# Nanobody variants against profilin-1 of Caenorhabditis elegans

The binder covers a surface of profilin-1 made of several β-strands, their adjoining loops and the helices on either side. Exposed hydrophobic side chains lie among charged ones, and backbone groups are available for hydrogen bonding. The binder is a nanobody (VHH). All structures and binding effects described here are computed, and none is measured.

Target sequence: MSGWNAYIDTMTAAAPSIKRCAIVGAADGSVWARTEADNVFKASEEELKTFVALFNDVTQVPAKGADIEGVHYVVPRTEESLIFGKKENTGFFAVKTKSAVLIAVYEGPNEVAAQVRKAVESMQTYLNNAGY

Starting binder sequence: EVQLVESGGGLVQPGGSLTLSCAASGFTFDDYALAWYRQAPGKKRELVAGISSGGDTVYMDSVKGRFTISRDNAKNSVYLQMNSLRAEDTAVYYCAAPSPDSYGFDYWGQGTLVTVSS

Folding the sequences together gives this model.
Amino acid sequence: MSGWNAYIDTMTAAAPSIKRCAIVGAADGSVWARTEADNVFKASEEELKTFVALFNDVTQVPAKGADIEGVHYVVPRTEESLIFGKKENTGFFAVKTKSAVLIAVYEGPNEVAAQVRKAVESMQTYLNNAGY
Amino acid sequence: EVQLVESGGGLVQPGGSLTLSCAASGFTFDDYALAWYRQAPGKKRELVAGISSGGDTVYMDSVKGRFTISRDNAKNSVYLQMNSLRAEDTAVYYCAAPSPDSYGFDYWGQGTLVTVSS
């Protein structure tokens, strides 16, 4: 919970439909920053370790879905550095940078999902360019 | 070209059952998750159930335990078994598949109407 909180604020400001988000280490799922207070991102250490490991082979993820904060999501498809999932009126986007995985959980319809992806992808690009 | 054709809708009494079918073509069916959405009059479409390429499932809470999604990859088909139907299940039901250009289930069939009425 260091200076990484500014990046959390940037993503949530860019896409207000983001309910919770986090930046976690790509190697082990350790939390670098997350939404706090009323919007605490509540994934366990074990869940995050399992989640970031999905990026070792994203082609396997649509076959079994993904879990975040104890919620199971269907994953319609993936891209090399992107996993996204849907459940009812909620969803998530997760992108991998060189060192981190960015996770955003949102509520809303498909046009909201596009805003969330754009916010997370912009941060992905920024962190990659900064060497993370 | 992706095509999705739903069938099996109809009029049924509360407590009854229906099986919806969706025949799919124009994509590699085995590799993709599929879903059933529904839209009641005056409501937004909502995700009812999803099934992964490997058979893992997710359900909206109000249908869990009553509806079962399944797939038959040999027939390029997805099914929705609907049991213990209620008036609030009345809707047009749509089979849906992901598109390569979006981040959701964006290809849709014409839909099949389910009416639950006494």
């Amino acid at each position: 919970m260091s200076g990484w909180n500014a990046y959390i604020d940037t993503m949530t400001a860019a896409a207000p439909s983001i309910k919770r988000c986090a930046i976690v280490g790509a190697a082990d799922g350790s939390v670098w920053a997350r939404t706090e207070a009323d919007n605490v991102f509540k994934a366990s250490e074990e869940e995050l370790k399992t989640f970031v490991a999905l990026f070792n082979d994203v082609t396997q993820v649509p076959a079994k879905g993904a879990d975040i904060e104890g919620v199971h999501y269907v994953v319609p498809r993936t891209e090399e550095s992107l996993i996204f999932g849907k459940k009812e009126n909620t969803g998530f986007f997760a992108v991998k940078t060189k060192s981190a995985v960015l996770i955003a959980v949102y509520e809303g319809p498909n046009e909201v999902a596009a805003q969330v992806r754009k916010a997370v992808e912009s941060m992905q690009t920024y962190l990659n360019n900064a060497g993370y | 070209e992706v095509q999705l054709v739903e069938s099996g809708g109809g009029l049924v009494q509360p407590g009854g059952s229906l099986t919806l079918s969706c025949a799919a073509s124009g994509f590699t069916f085995d590799d993709y998750a599929l879903a059933w959405y529904r839209q009641a009059p005056g409501k937004k479409r909502e995700l009812v159930a999803g099934i992964s390429s490997g058979g893992d499932t997710v359900y909206m809470d109000s249908v869990k335990g009553r509806f079962t999604i399944s797939r038959d990859n040999a027939k390029n088909s997805v099914y929705l078994q609907m049991n213990s139907l209620r008036a609030e299940d009345t809707a047009v039901y749509y089979c849906a598949a992901p598109s390569p250009d979006s981040y959701g289930f964006d290809y849709w069939g014409q839909g099949t109407l389910v009416t639950v009425s006494s």

Residues are numbered sequentially along each chain, not by an antibody scheme. At the start, binder A33, P98 and F105 surround target P76, and the CDR3 backbone hydrogen-bonds to target R77. CDR2 meets target A63, K64 and H72, while the framework covers target K86, K87 and E88. Each mutant is made from, and compared with, the best design so far, called the parent. Changes always refer to binder residues.

## 1. D101E, S102D and Y103T

According to the prediction, the mutant with D101E, S102D and Y103T binds about as well as the parent, which is retained. In CDR3, Y103 lies against target R77, E79, L82, F84, F93 and R117 and hydrogen-bonds to E79 and R117. The smaller threonine keeps only the packing with F93 and R117. Binder position 101 still grazes target R77, and position 102 keeps its backbone bond to it. The contacts do not explain why losing so much packing has no net cost.

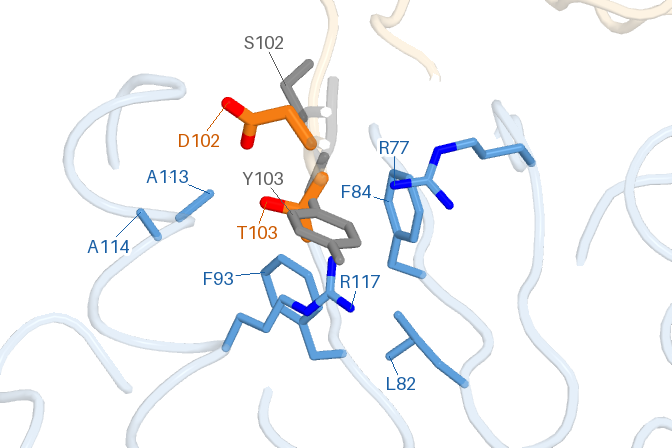
Y103T and S102D, with old side chains in gray, new ones in orange, and target residues including R77, F84, F93 and R117 in blue. In every panel, a dashed line is a polar contact in that particular model; the description keeps to bonds found in a majority of the models.

## 2. D101S and S102D

With D101S and S102D, the binder is predicted to perform like the parent, and neither change is kept. In the parent, D101 only brushes target R77, and S102 bonds to it through the backbone, so neither side chain appears to contribute much. The mutant cannot be placed reliably on the target, leaving its contacts unknown.

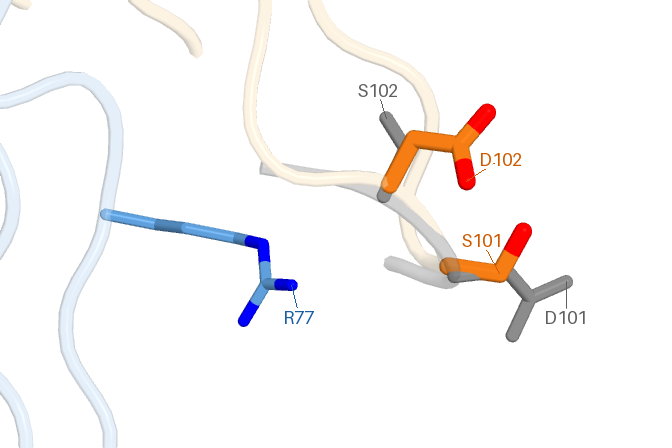
S102D and D101S beside target R77.

## 3. S53Y, D101E and S102G

As a result of S53Y, D101E and S102G, predicted affinity increases, and this mutant becomes the parent. The changed residues keep their roles: Y53 in CDR2 skims target P62 and A63, E101 grazes target R77, and G102 retains the backbone bond to R77.

The differences lie elsewhere. Binder A33 gains a backbone-to-backbone hydrogen bond with target P76, and binder V58 and P98 gain packing with target Y73 and R77, respectively. Binder Y103 no longer rests on target E79. A flexible glycine may let CDR3 settle differently, but no single change can be credited.

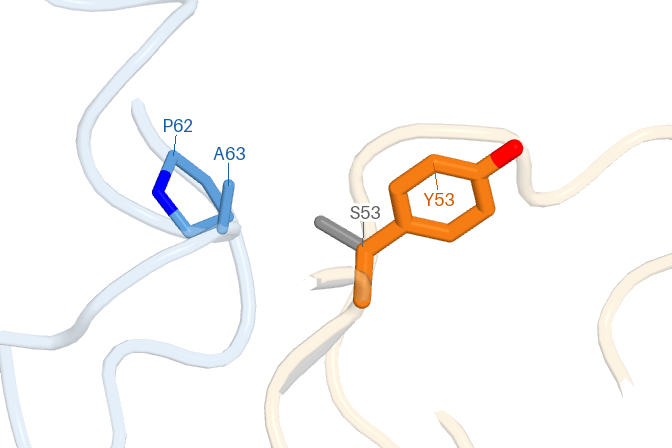
S53Y beside target P62 and A63.

## 4. Y53S and G102D

The binder bearing Y53S and G102D is expected to engage the target less tightly than the parent does, and is set aside. The changes remove a tyrosine lying loosely by target P62 and A63 and a glycine whose backbone bonds to target R77. No dependable structure emerges for the mutant complex. The result suggests that Y53, G102 or both contribute to the preceding gain.

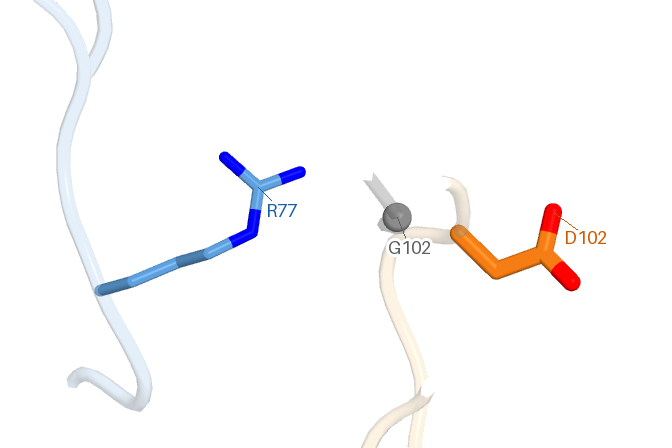
G102D beside target R77.

## 5. Y53S and Y103W

With Y53S and Y103W, the modelled complex is likely far looser, so the parent stands. The parent's Y103 rests against target F93 and R117, whereas its Y53 makes only glancing contact. The larger tryptophan ring may fit poorly between the target's strand and helix. However, the mutant's position is uncertain, and the effect of Y53S cannot be separated out.

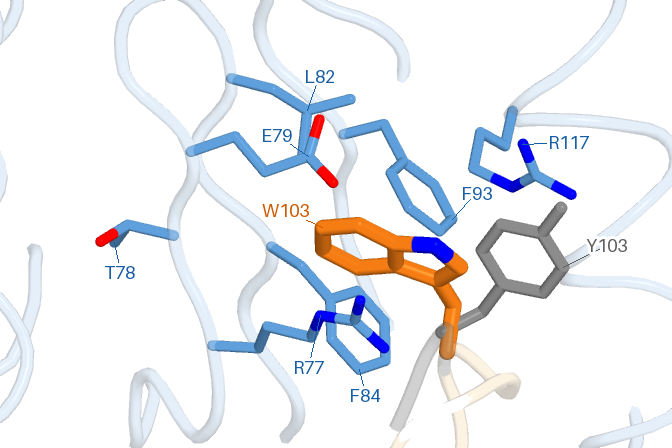
Y103W with target residues including R77, E79, F84, F93 and R117.

## 6. S52G, G55D and S99T

Per the model, S52G, G55D and S99T together probably enhance recognition of the target, and all are carried forward. In CDR2, S52 packs against target A63 and hydrogen-bonds to its backbone. Glycine gives this up for light contact with target P62, A63 and V74, while the neighbouring binder Y53 gains a backbone-to-backbone bond with P62. Removing the side chain may let the two main chains pair, although this change is not tested alone. Binder position 55 remains marginal to target A63, and T99 preserves the backbone bond to target R77.

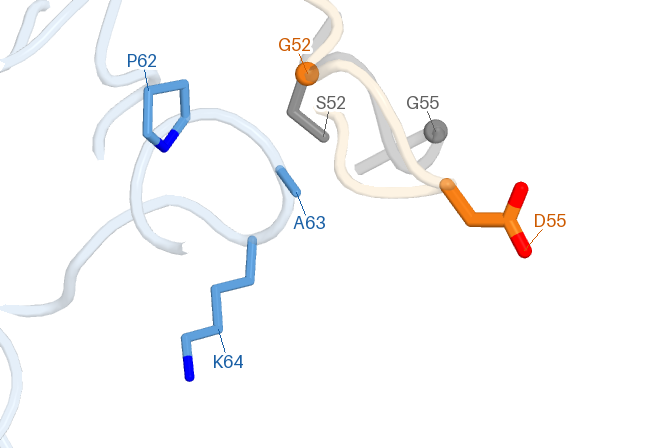
S52G and G55D beside target P62, A63 and K64.

## 7. G52V, V58Y and G102D

The mutant with G52V, V58Y and G102D is predicted to bind far worse than the parent and is discarded. In the parent, V58 nestles among target H72, Y73, V74 and K87, G52 lies close to target A63, and G102 bonds to target R77. Every change adds bulk, so crowding is a plausible cause, but the new contacts are too uncertain to confirm it.

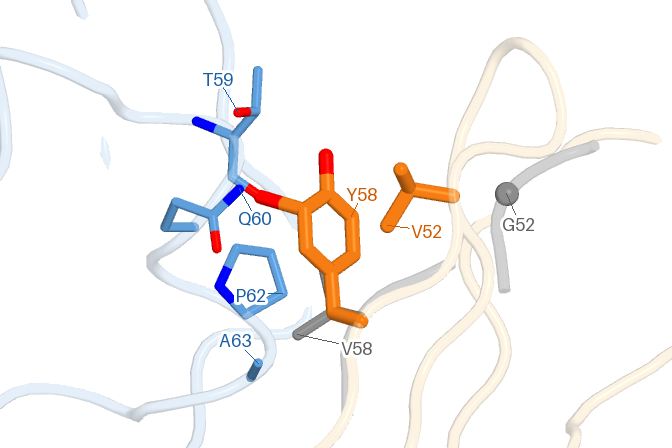
V58Y and G52V with target T59, Q60, P62 and A63, the parent overlaid on the mutant's pose.

## 8. I51L and Y103M

Assessed with I51L and Y103M, the binder performs like the parent in the prediction, and the parent is kept. Leucine at CDR2 position 51, like isoleucine, scarcely reaches target V74. Methionine at 103 maintains packing with target F93 and R117 and adds A114, suggesting that an aromatic ring is dispensable here.

Elsewhere, binder Y53 gains contacts with target T59 and P62, and binder Y59 gains a backbone bond to target K87. Binder Y32 loses packing with target R77, and binder A33 and F105 lose backbone bonds to target P76 and N110, respectively. These shifts may cancel.

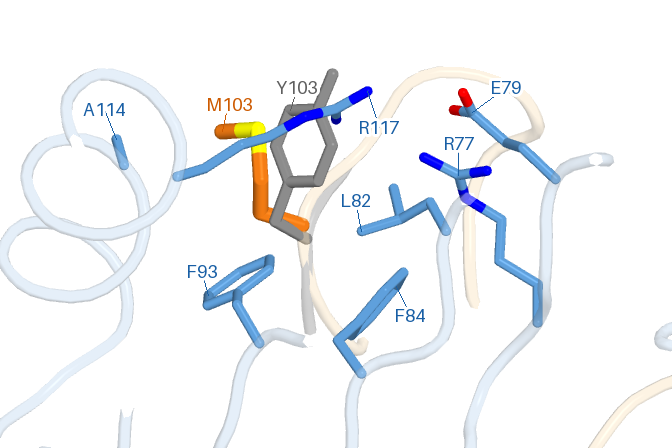
Y103M with target residues including F84, F93, A114 and R117.

## 9. L34M, Y53S and P100S

Following L34M, Y53S and P100S, computed affinity increases, making this mutant the parent. S53 keeps the main-chain bond with target P62, packs against P62 instead of A63, and adds a hydrogen bond to the A63 backbone. A short hydroxyl side chain appears suited to the exposed backbone of this small target helix. Position 34 in CDR1 has no persistent target contact before or after, and S100 retains proline's backbone bond to target R77. Y53S also occurs in the less favorable mutants 4 and 5, so the accompanying changes or the newer parent probably matter.

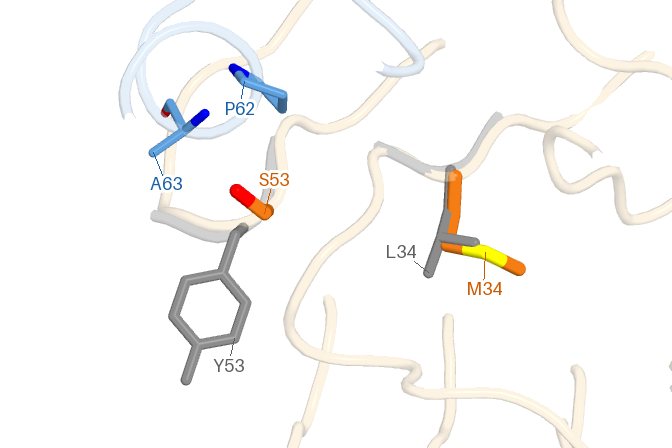
Y53S and L34M, shown with target P62 and A63.

## 10. D31T, T99K and E101S

The binder bearing D31T, T99K and E101S is predicted to engage the target far less tightly than the parent does, and is dropped. In the parent, D31 in CDR1 grazes target P62, while T99 and E101 make backbone bonds to target R77 and R117, respectively. Removing two acidic groups and adding a lysine makes the binder more positive, which may be unfavorable near these arginines. This remains an inference, as the mutant has no well-defined placement.

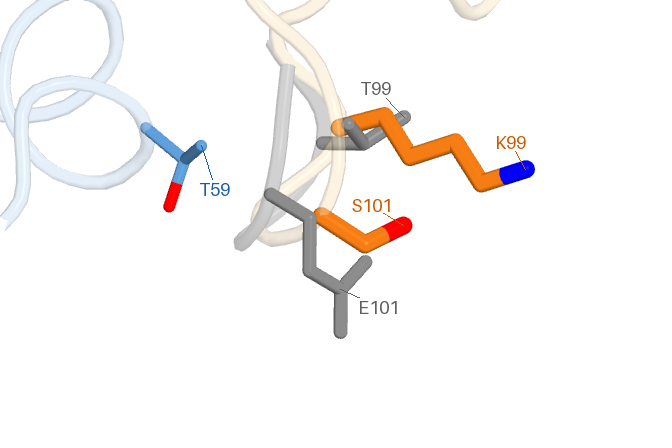
E101S and T99K with target T59, the parent overlaid on the mutant's pose.

## 11. A33Y and T99L

The complex formed with A33Y and T99L is computed to be far looser, and the parent is unchanged. Binder A33 sits directly against target P76 and pairs with its backbone, while T99 bonds through its backbone to target R77. A tyrosine at 33 probably cannot allow so close an approach. The mutant's contacts are unresolved, however, and the leucine may share responsibility.

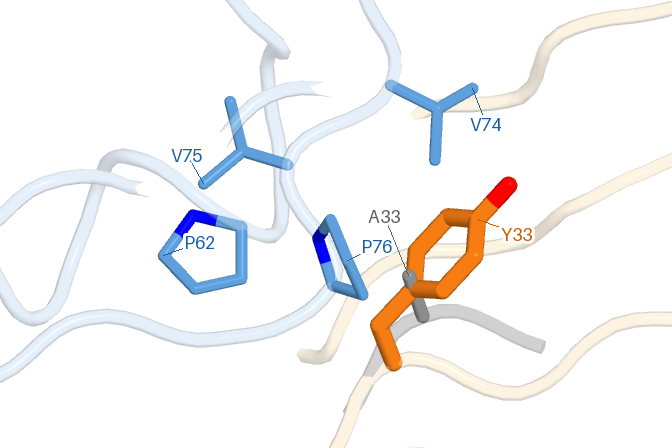
A33Y with target P62, V74, V75 and P76.

## 12. S53T, T99K and S100D

Per the model, S53T, T99K and S100D probably improve recognition, and this mutant becomes the parent. T53 preserves serine's packing and hydrogen bonds at target P62 and A63 while adding a methyl group. K99 keeps the backbone bond to target R77, whereas position 100 goes from such a bond to light contact.

No new contact explains the gain. Lysine at 99 is evidently acceptable in this setting. In contrast to mutant 10, E101 remains and D100 is added, which may offset its charge.

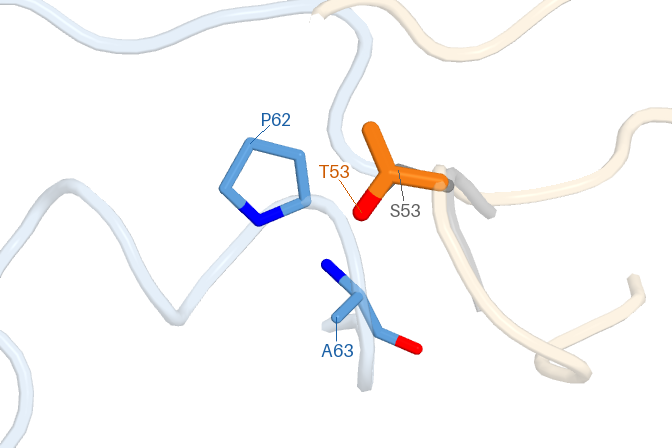
S53T beside target P62 and A63.

## 13. T53M

According to the prediction, the T53M mutant binds far worse than the parent, so threonine stays. Methionine keeps the main-chain bond with target P62 and lies against P62 and A63, but it has no hydroxyl to bond to the A63 backbone. Binder A33 also loses its bond with target P76, and binder Y32 and V58 lose packing with target R77 and H72, respectively. New packing of binder Y103 against target F93 and N110 does not compensate.

This single change isolates position 53 and suggests that its hydroxyl helps seat the binder. Earlier parents accommodate tyrosine there, so the requirement probably depends on the surrounding sequence.

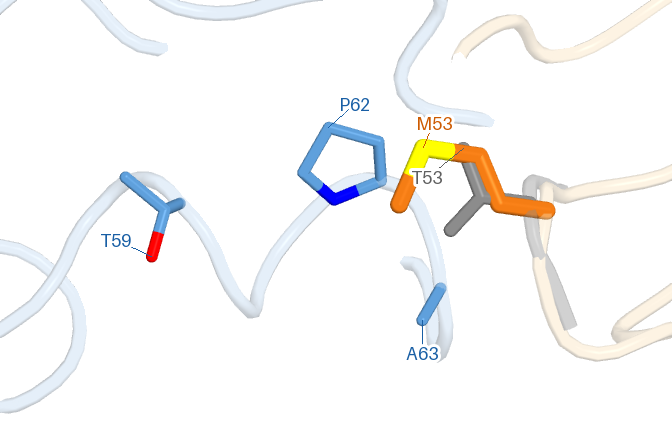
T53M with target T59, P62 and A63.

## 14. T53S and E101S

With T53S and E101S, the modelled binder slightly underperforms the parent, which is retained. Serine at 53 reproduces threonine's contacts with target P62 and A63, and position 101 stays at the fringe of target R77 and R117. The contacts do not account for the small decline, which could reflect the missing methyl group or the lost negative charge.

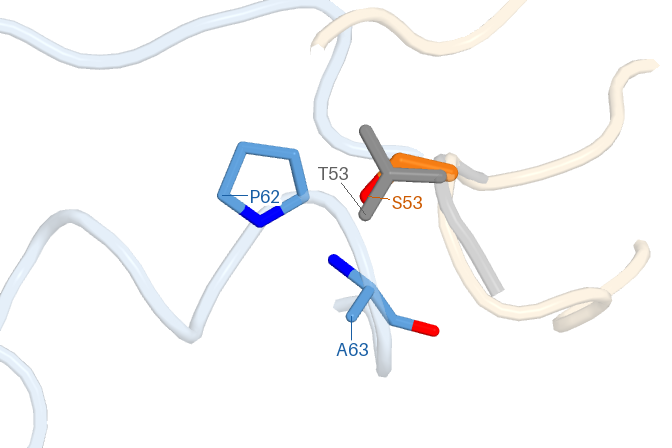
T53S beside target P62 and A63.

## 15. D31T, I51V and G54A

As a result of D31T, I51V and G54A, predicted affinity increases slightly, and the changes are kept. Binder position 31 has no lasting target contact in either form. Positions 51 and 54 continue to skim target V74 and A63, respectively. The contacts offer no explanation for this modest gain.

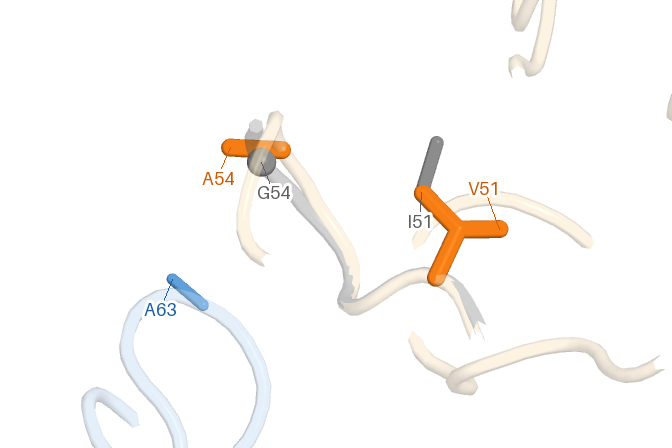
I51V and G54A, shown with target A63.

## Final design and target preferences

Mutant 15 is the best design overall and is predicted to bind far better than the start. It carries D31T, L34M, I51V, S52G, S53T, G54A, G55D, S99K, P100D, D101E and S102G.

Final binder sequence: EVQLVESGGGLVQPGGSLTLSCAASGFTFDTYAMAWYRQAPGKKRELVAGVGTADDTVYMDSVKGRFTISRDNAKNSVYLQMNSLRAEDTAVYYCAAPKDEGYGFDYWGQGTLVTVSS

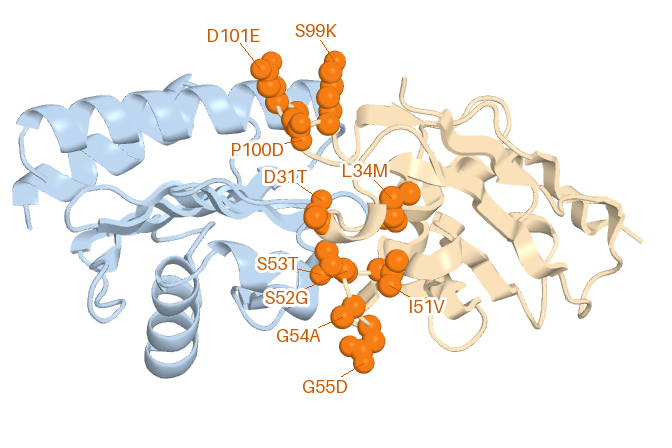
The whole final complex, with the target in pale blue, the binder in pale orange and side chains that differ from the start as orange spheres.

The predictions favor a binder that covers target V74 and P76 with nonpolar side chains, here A33, V58, P98 and F105. Around them, binder D56 and D106 hydrogen-bond to target H72 and N110, respectively. Framework L47 and M60 lie over the target's K86 to E88 stretch, and binder D61 forms a salt bridge with target K87. Of these positions, only 33 and 58 are varied, so the others are supported by their contacts alone.

At target P62 and A63, the favored CDR2 has glycine at 52 and a small hydroxyl side chain, threonine or serine, at 53. Near target R77 and R117, the favored CDR3 bonds through its backbone, with glycine at 102 and acidic residues at 100 and 101 alongside K99. Placement of the charge seems to matter, since no mutant with aspartate at 102 improves on its parent. Position 103 accepts tyrosine, methionine or threonine in the combinations tested.

The predictions argue most directly against methionine at binder position 53. With less certainty, because the changes come in groups, they also disfavor bulkier residues at 33, 52 and 58, tryptophan at 103, and adding positive charge to CDR3 while removing acidic residues.